# Designing a minibinder around an arginine of dihydroneopterin aldolase

An arginine extends from a strand of the target, 7,8-dihydroneopterin aldolase from Hyphomicrobiales, offering a positive charge at the end of a long stalk. Near it lie a tyrosine, a short acidic helix and a loop rich in proline and glycine. A 71-residue minibinder meets this site with two helices. All structures and outcomes here come from structure prediction, and none was measured in a laboratory.

Target sequence: MTADDPTALAEAGEESRAAERARPHETDRLFLRALPFYARHGVYDAERELGQRFIVDVDCWFDTRPAAWADDEALTVSYQGIYEQVAAVVTDDPVHLIETLAERIATRLLDHFEIVERVRVVVHKPGAPVTGVFGDVGIEIIRSR

Starting binder: NEELKREIKRMFRELAKMQKRTEKAWRKVMEEGTPEALERFEALADVIDRKLKVLIFKIIEYERLEEEEEQ

Predicted complex (target, then binder):
Amino acid sequence: MTADDPTALAEAGEESRAAERARPHETDRLFLRALPFYARHGVYDAERELGQRFIVDVDCWFDTRPAAWADDEALTVSYQGIYEQVAAVVTDDPVHLIETLAERIATRLLDHFEIVERVRVVVHKPGAPVTGVFGDVGIEIIRSR
Amino acid sequence: NEELKREIKRMFRELAKMQKRTEKAWRKVMEEGTPEALERFEALADVIDRKLKVLIFKIIEYERLEEEEEQ
């Protein structure tokens, strides 16, 4: 950058400040994967009477730097706490749709953990009554404050 | 239709017995959290997942056949 080009200098400063202001709460996440549950969600009576496996993945975005800088567990989100909130939703009264289940999980996580800005929730339903050969069936949602 | 109905009843009874074992295995996972408890639960749940799907399709087929006979 030359002293004769104030526009180029301003543009370089803007890019540097943008990089410094990158928002870790949009990139940093804590996750739990492949959480198994046995539950009775579904539209068919047989599903509600017999039950089946559901598998849940969650990602929670928040700025992890305060906890990391202080090495302080009180400044992060407990993965045990996340598990407990997810389990509470999945094991509550049955719903018809995994879309409903996923939505309730996302709402619970955002409501319970104030520092979490965004969540991703995947509900896998291996026993879904779908014909064909496939490896996985489920719903994925992303919700932000 | 009568053979299909009897098959549905047999499958439901079989799965109901397995459901009790699977739910017990799930409670052990919740209480103990060991790899052994999880492995047993997953083995039982794999069977439930497969057979429940088949049962549901047979029920759907049976209901469609009953509707066709009413027309």

The arginine is the target's Arg53. Each variant is made from, and compared with, the template, meaning the best design so far. Mutations always refer to the binder, and they come in pairs, so an outcome belongs to both together.

## The target's loop and the surface around Tyr38

K53M+F57Y alters binder helix 2, where Lys53 rests on the target's Gly127 and Phe57 on its Pro129, Val130 and Thr131. Predicted binding is reduced. Met53 only grazes this loop, while Tyr57 keeps the packing and adds hydrogen bonds to the backbone of target Val130 and Thr131. Such bonds may not repay the cost of displacing water, or the lysine may be missed.

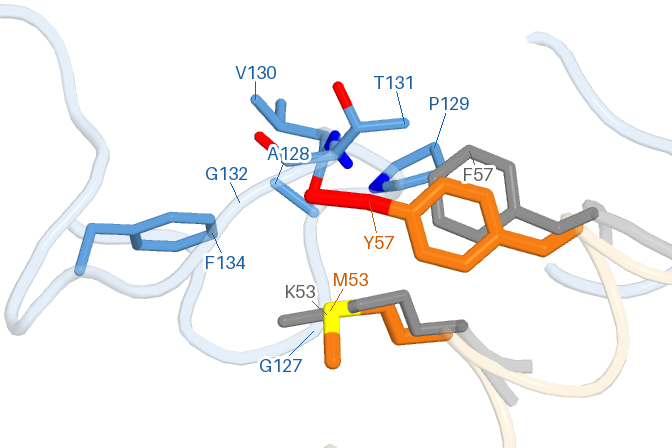
F57Y and K53M beside the target's Gly127 to Gly132 and Phe134, with old side chains gray, new ones orange and target residues blue. These views use one predicted model apiece and draw its polar contacts as dashes; the discussion ignores those that don't recur across predictions.

F12I+K53L replaces the same lysine along with binder Phe12, which lies against the target's Glu49 and Leu50. The variant ranks far worse. Ile12 has no lasting contact, Leu53 settles on target Pro129, and binder Asp49 leaves target Pro126. These modest changes do not explain so large a drop.

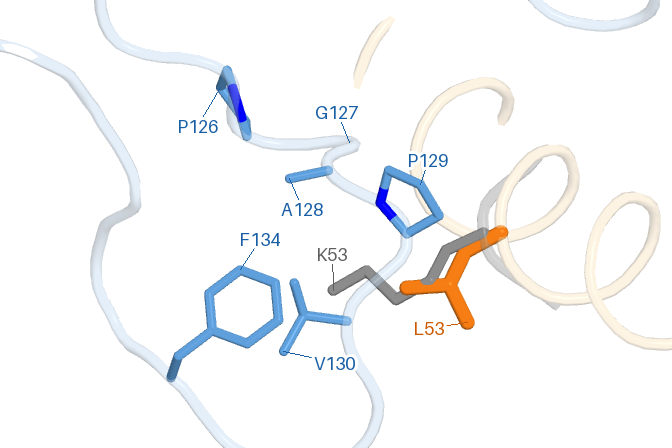
K53L beside the target's loop from Pro126 to Val130, and Phe134.

In E23M+F41P, both outgoing residues touch target Tyr38; Glu23 also forms a salt bridge with target Arg40, and Phe41 packs against target Arg53. The calculation strongly disfavors the pair. Met23 keeps only the Tyr38 contact, and Pro41 makes no stable contact. Proline cannot donate a backbone hydrogen bond, so a distorted helix may compound the lost salt bridge and ring.

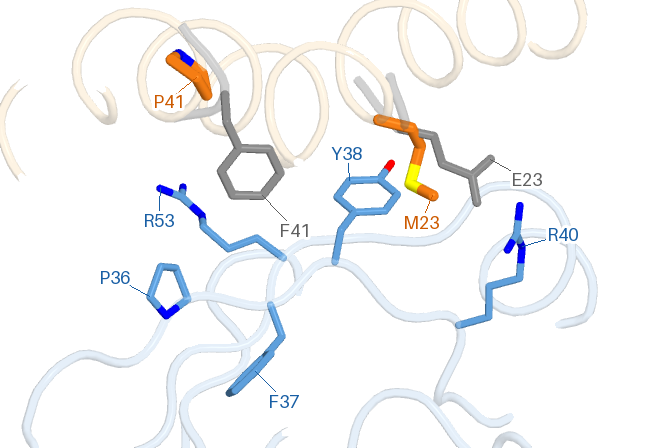
F41P and E23M with the target's Phe37, Tyr38, Arg40 and Arg53.

E23D+E42R shortens that same glutamate and reverses the charge of binder Glu42, which just brushes target Arg53. Predicted affinity decreases. Asp23 still touches target Tyr38 but loses the bridge to Arg40, probably for lack of reach. Arg42 remains at the fringe of target Arg53, where like charges may repel.

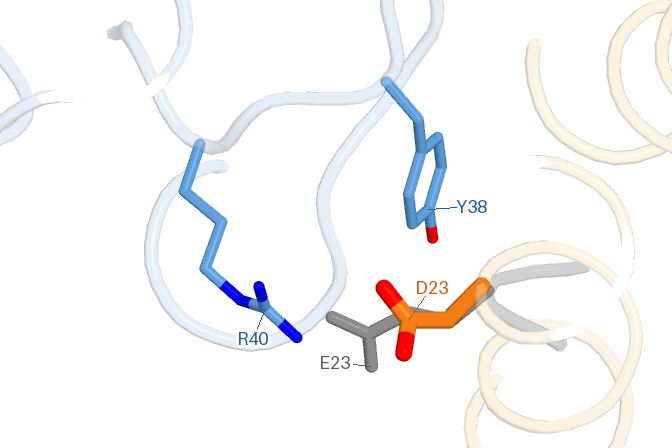
E23D near the target's Tyr38 and Arg40.

## Arg53 and its neighbors

D46Y+I60V changes binder Asp46, which is salt-bridged to target Arg53, and Ile60, which sits on target Tyr44. Predicted binding is essentially unchanged. Tyr46 scarcely reaches the arginine, while Val60 retains its contact. This salt bridge seems dispensable, perhaps because binder Asp49 also pairs with the arginine.

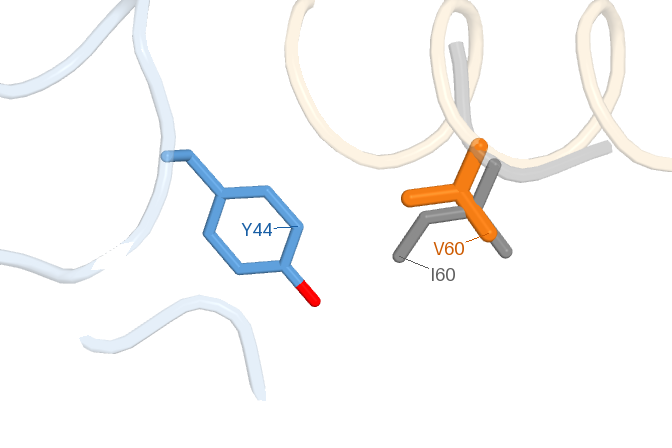
I60V against the target's Tyr44.

F12K+D46P removes that aspartate again, together with the binder's ring on target Glu49 and Leu50. The variant ranks level with the template. Lys12 makes no persistent contact, Pro46 packs against target Arg53, and binder Lys53 gains a hydrogen bond to the backbone of target Val130. Either the losses are minor or the new contacts offset them.

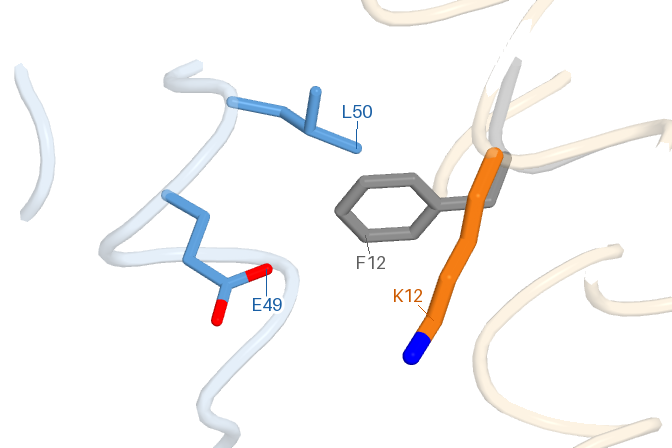
F12K beside the target's Glu49 and Leu50.

Q19E+F41Y makes two conservative changes: binder Gln19 touches target Tyr38 and Leu50, and Phe41 touches target Tyr38 and Arg53. The calculation shows no real preference, so the starting design remains the template. Glu19 adds a salt bridge to target Arg40, and Tyr41 trades its arginine contact for a hydrogen bond to the backbone of target Phe37. Added polar bonds may do little more than replace bonds to water.

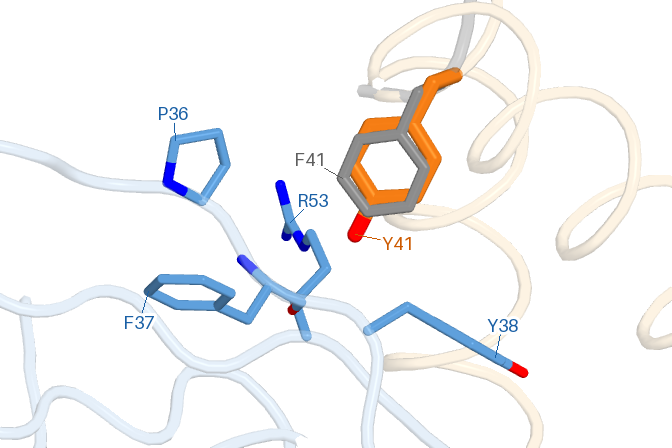
F41Y among the target's Pro36, Phe37, Tyr38 and Arg53.

I48K+D49E acts on the middle of helix 2. Ile48 only skims target Tyr38, Gly51 and Gln52. Asp49 bonds to both the side chain and backbone of target Arg53 and touches target Pro126 and Gly127. Predicted binding is improved, and this variant becomes the template.

Lys48 packs on target Tyr38 and hydrogen-bonds to the backbone of target Leu50 and Gly51. Binder Glu49 keeps both links to the arginine and trades target Pro126 for Gln52. Longer side chains plausibly reach this surface more comfortably, though the credit cannot be divided between them.

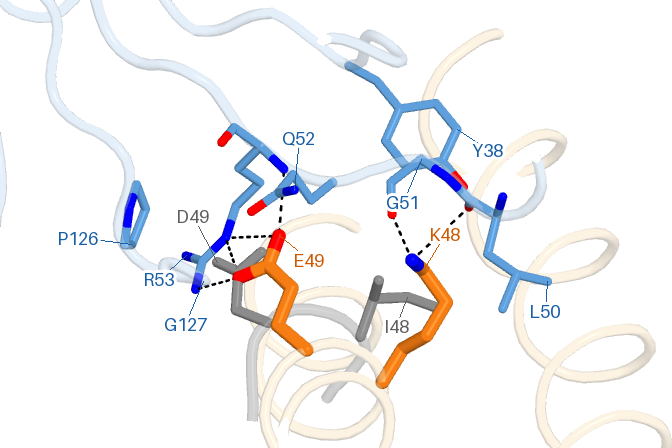
D49E and I48K with the target's Tyr38, Leu50 to Arg53, Pro126 and Gly127.

## Along the binder's contact face

A45F+K53E replaces Ala45, which sits against target Arg53, and Lys53, which in this template hydrogen-bonds to the backbone of target Val130. Predicted affinity falls sharply. The model cannot place the binder with confidence, so no new contacts can be described. A ring may not fit where the alanine sits, and glutamate cannot donate the lysine's hydrogen bond.

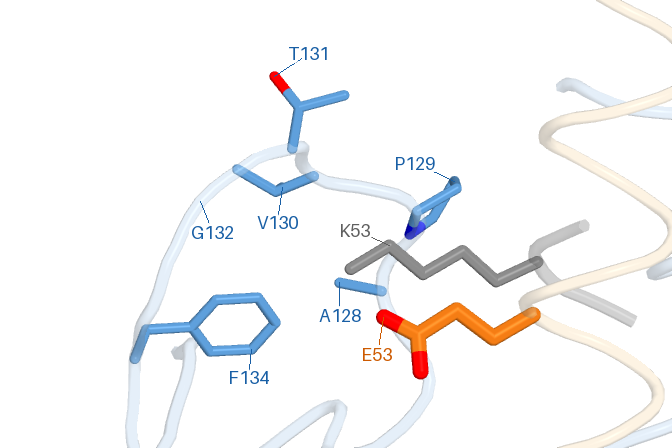
K53E beside the target's Ala128 to Gly132 and Phe134.

F12N+K53M gives up that backbone bond and the packing of binder Phe12 on target Glu49 and Leu50. The ranking hardly moves. Asn12 is left at the edge of target Leu50, and Met53 rests on target Pro129. Neither the ring nor the lysine's bond appears essential in this template.

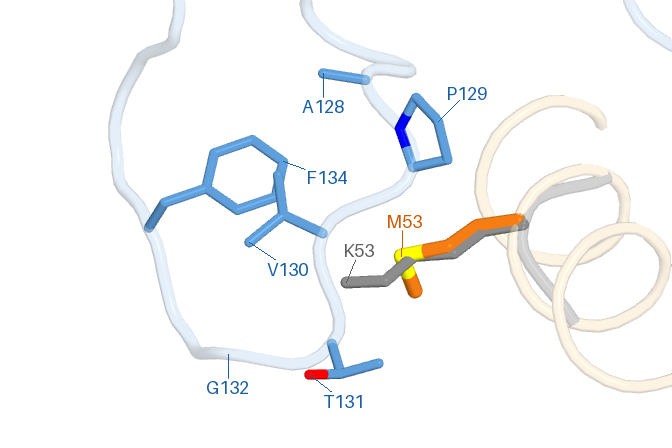
K53M near the target's Pro129, Val130, Thr131 and Phe134.

W26E+E49Y changes binder Trp26, which covers target Pro36, Phe37 and Tyr38, and binder Glu49, the partner of target Arg53. This is expected to be a much weaker binder. No reliable arrangement of the complex emerges. Broad aromatic packing and a charge pair are removed together, and either loss could be responsible.

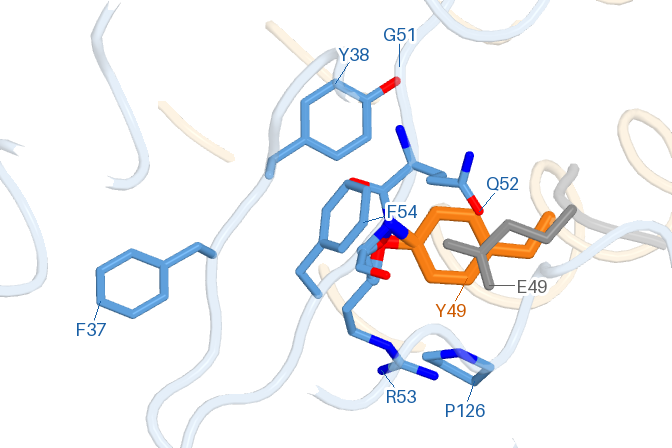
E49Y with the target's Tyr38, Gln52, Arg53 and Pro126.

E49S+I56Y replaces the same glutamate along with binder Ile56, which nestles against target Tyr44, Glu47 and Pro129. It ranks far below the template, and the binder's placement is again uncertain. Serine has neither the charge nor the length to bridge to the arginine, and tyrosine may crowd the isoleucine's space.

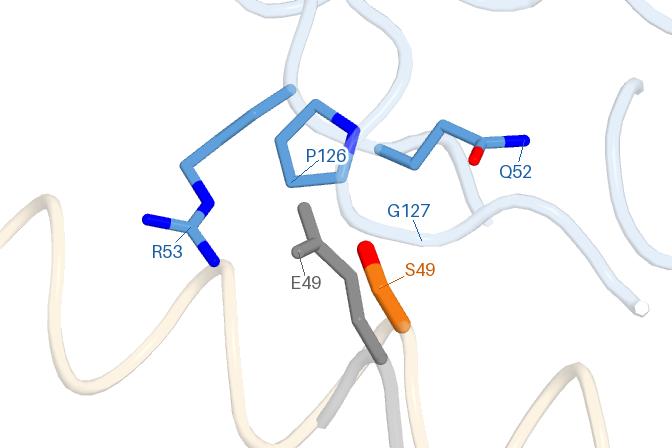
E49S near the target's Gln52, Arg53, Pro126 and Gly127, with the variant laid onto the template's pose.

In E23I+L52N, the outgoing Glu23 touches target Tyr38, and Leu52 packs on target Ala46 and Leu50. Predicted binding is greatly reduced, with no trustworthy model of the complex. Asparagine is probably a poor match for that nonpolar patch, while isoleucine removes an acid near target Arg40.

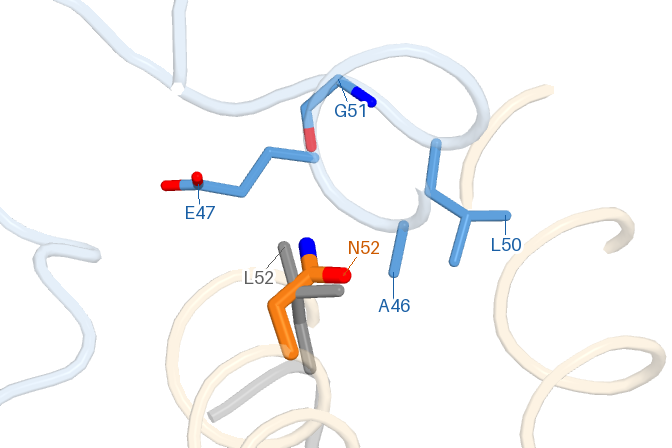
L52N by the target's Ala46, Glu47, Leu50 and Gly51, with the variant superimposed on the template's pose.

E42Q+K53M neutralizes binder Glu42, at the margin of target Arg53, and Lys53, with its bond to target Val130. The calculation disfavors this variant. Gln42 stays marginal, while Met53 packs on target Gly127, Pro129 and Phe134. K53M was tolerated alongside F12N, which casts some suspicion on E42Q, but the contacts offer no clear cause.

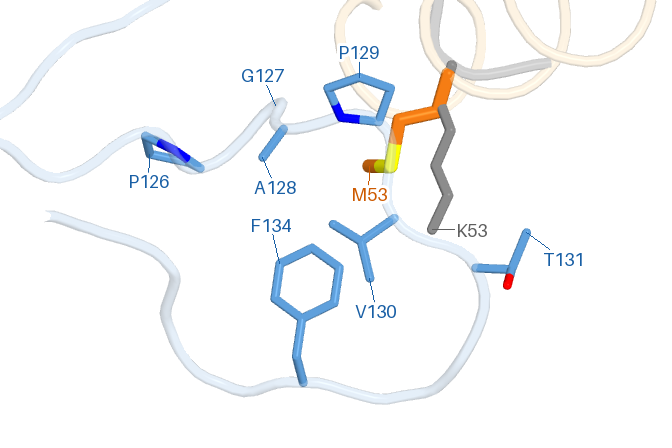
K53M against the target's Gly127, Pro129 and Phe134.

## The target's acidic helix and adjoining strands

F12Y+E42N adds a hydroxyl to the ring on target Glu49 and Leu50, and puts a short amide in place of the glutamate that brushes target Arg53. Predicted affinity increases, and both mutations enter the template. Tyr12 keeps the packing, extends it to target Ala46 and hydrogen-bonds to target Glu49. Asn42 forms a hydrogen bond with the arginine that neither glutamate nor glutamine made, suggesting that geometry matters more than charge here.

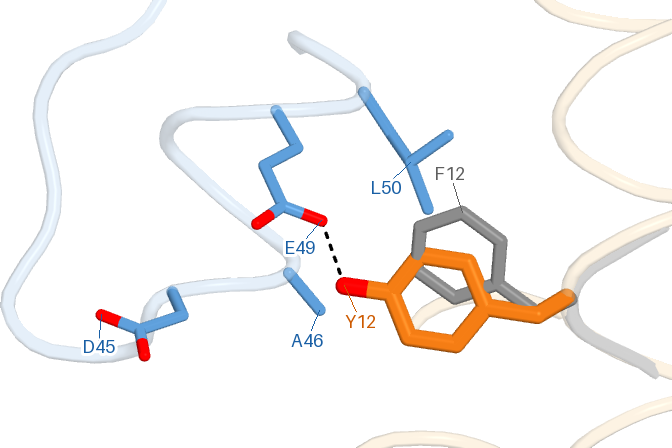
F12Y with the target's Asp45, Ala46, Glu49 and Leu50.

Q19A+K48Y trims binder Gln19, now touching only target Leu50, and replaces Lys48, which contacts target Tyr38 and the backbone of Leu50 and Gly51. The variant ranks better and takes over as the template.

Ala19 still touches target Leu50. Tyr48 packs on target Tyr38 and Gly51 and keeps the hydrogen bond to the glycine's backbone. Binder Trp26 now hydrogen-bonds to the backbone of target Pro36 and reaches Thr91, although binder Leu15 and Leu52 lose touch with target Leu50. A flat ring probably suits the surface over a glycine, and the alanine may leave room for it.

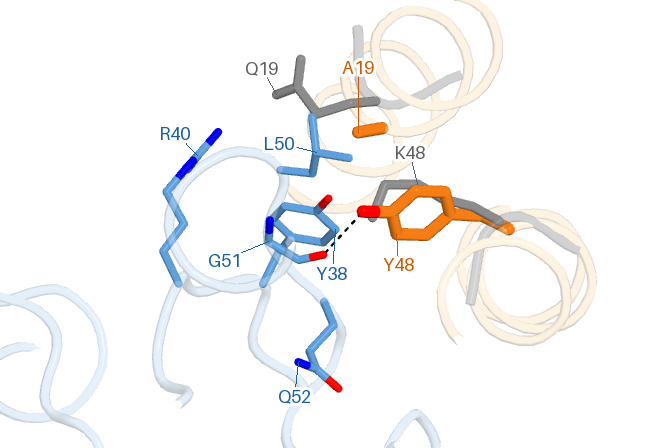
K48Y and Q19A among the target's Tyr38, Arg40, Leu50, Gly51 and Gln52.

E23Q+E49F replaces two binder acids, Glu23 and Glu49, which in this template are salt-bridged to target Arg40 and Arg53 respectively. Predicted binding drops steeply. Gln23 keeps only its packing on target Tyr38. Phe49 lies on target Gln52, Pro126 and Gly127 but loses every link to Arg53. Nonpolar packing apparently cannot stand in for these charge pairs.

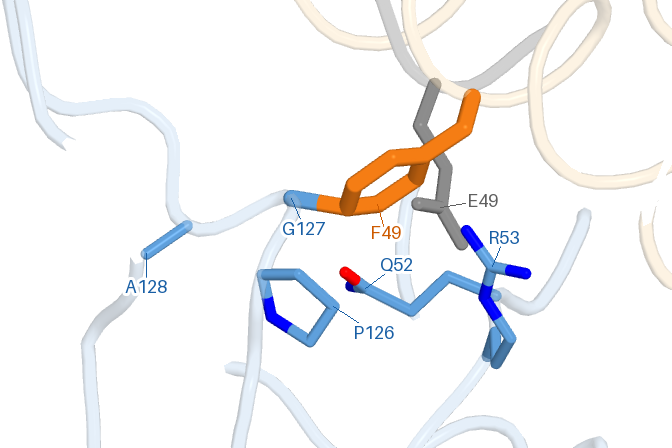
E49F beside the target's Gln52, Arg53, Pro126 and Gly127.

W26F+Y62E changes Trp26, which contacts target Pro36, Phe37, Tyr38 and Thr91, and Tyr62, which has no regular contact with the target. Predicted affinity is about the same, and the template stays. Phe26 covers target Pro36, Phe37 and Tyr38 without the hydrogen bond or the reach to Thr91, while Glu62 remains outside the interface. Aromatic coverage seems to be the main job at binder position 26.

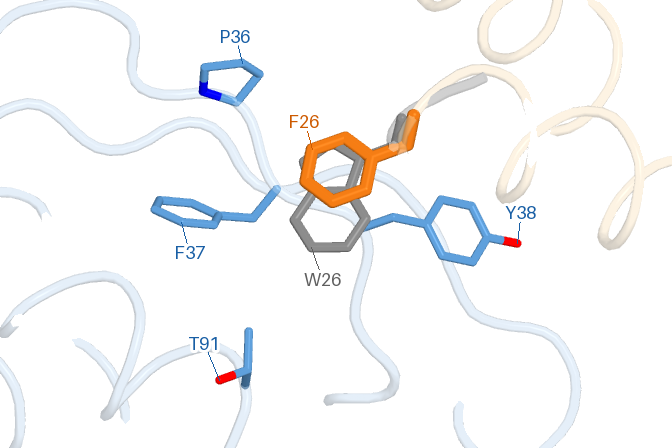
W26F against the target's Pro36, Phe37, Tyr38 and Thr91.

Y12W+L55V enlarges Tyr12, which packs on target Ala46 and Leu50 and hydrogen-bonds to target Glu49, and shortens Leu55, which lightly touches the same alanine and leucine. The calculation rates it on a par with the template, which is retained. Trp12 packs against this helix without the hydrogen bond, and Val55 loses contact. The larger ring may compensate for the missing bond.

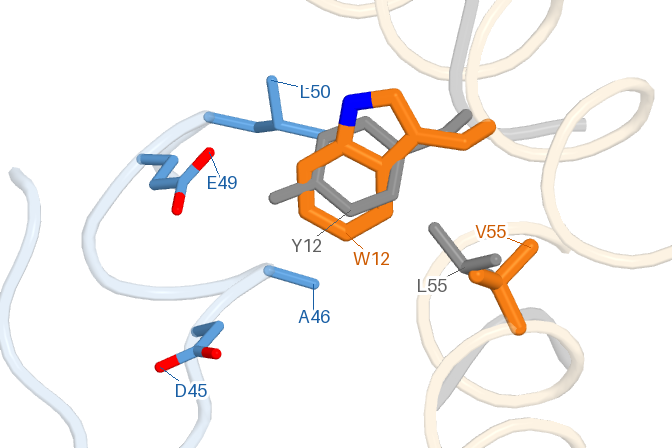
Y12W with the target's Asp45, Ala46, Glu49 and Leu50.

## What this target wants from a binder

The best design is the template produced by Q19A+K48Y. It carries F12Y+Q19A+E42N+I48Y+D49E relative to the start, ranks far better, and has a confidently predicted interface.

Final binder: NEELKREIKRMYRELAKMAKRTEKAWRKVMEEGTPEALERFNALADVYERKLKVLIFKIIEYERLEEEEEQ

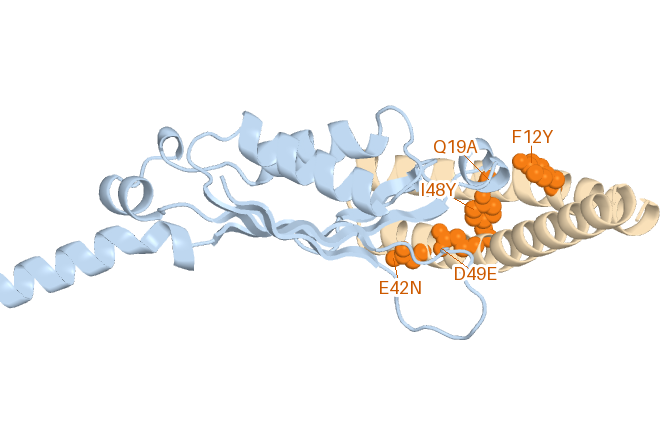
The final complex, with the target pale blue, the binder pale orange and side chains that differ from the start as orange spheres.

The predictions favor an acid at binder position 49, with glutamate in the best design, engaging both the side chain and backbone of target Arg53. Around that arginine, they support binder Asn42 as a hydrogen-bond partner, a ring at 41 and a small residue at 45. The salt bridge from binder Asp46 appears optional.

Around target Tyr38, the calculations favor an aromatic residue at binder position 26, glutamate at 23 within reach of target Arg40, and tyrosine at 48 paired with alanine at 19. Tyrosine or tryptophan at binder position 12 suits the acidic helix, though this position is more forgiving. The best design also keeps nonpolar Leu52, Ile56, Phe57 and Ile60 against the target's helix and loops, with Lys53 beside target Pro129.

Every variant that removes the acid at binder position 49 or replaces Glu23 ranks worse. The predictions also caution against proline at binder position 41, bulky rings at 45 or 56, asparagine at 52, and glutamate at 26 or 53. Each was tested only alongside another mutation, so these warnings remain inferences from computed pairs.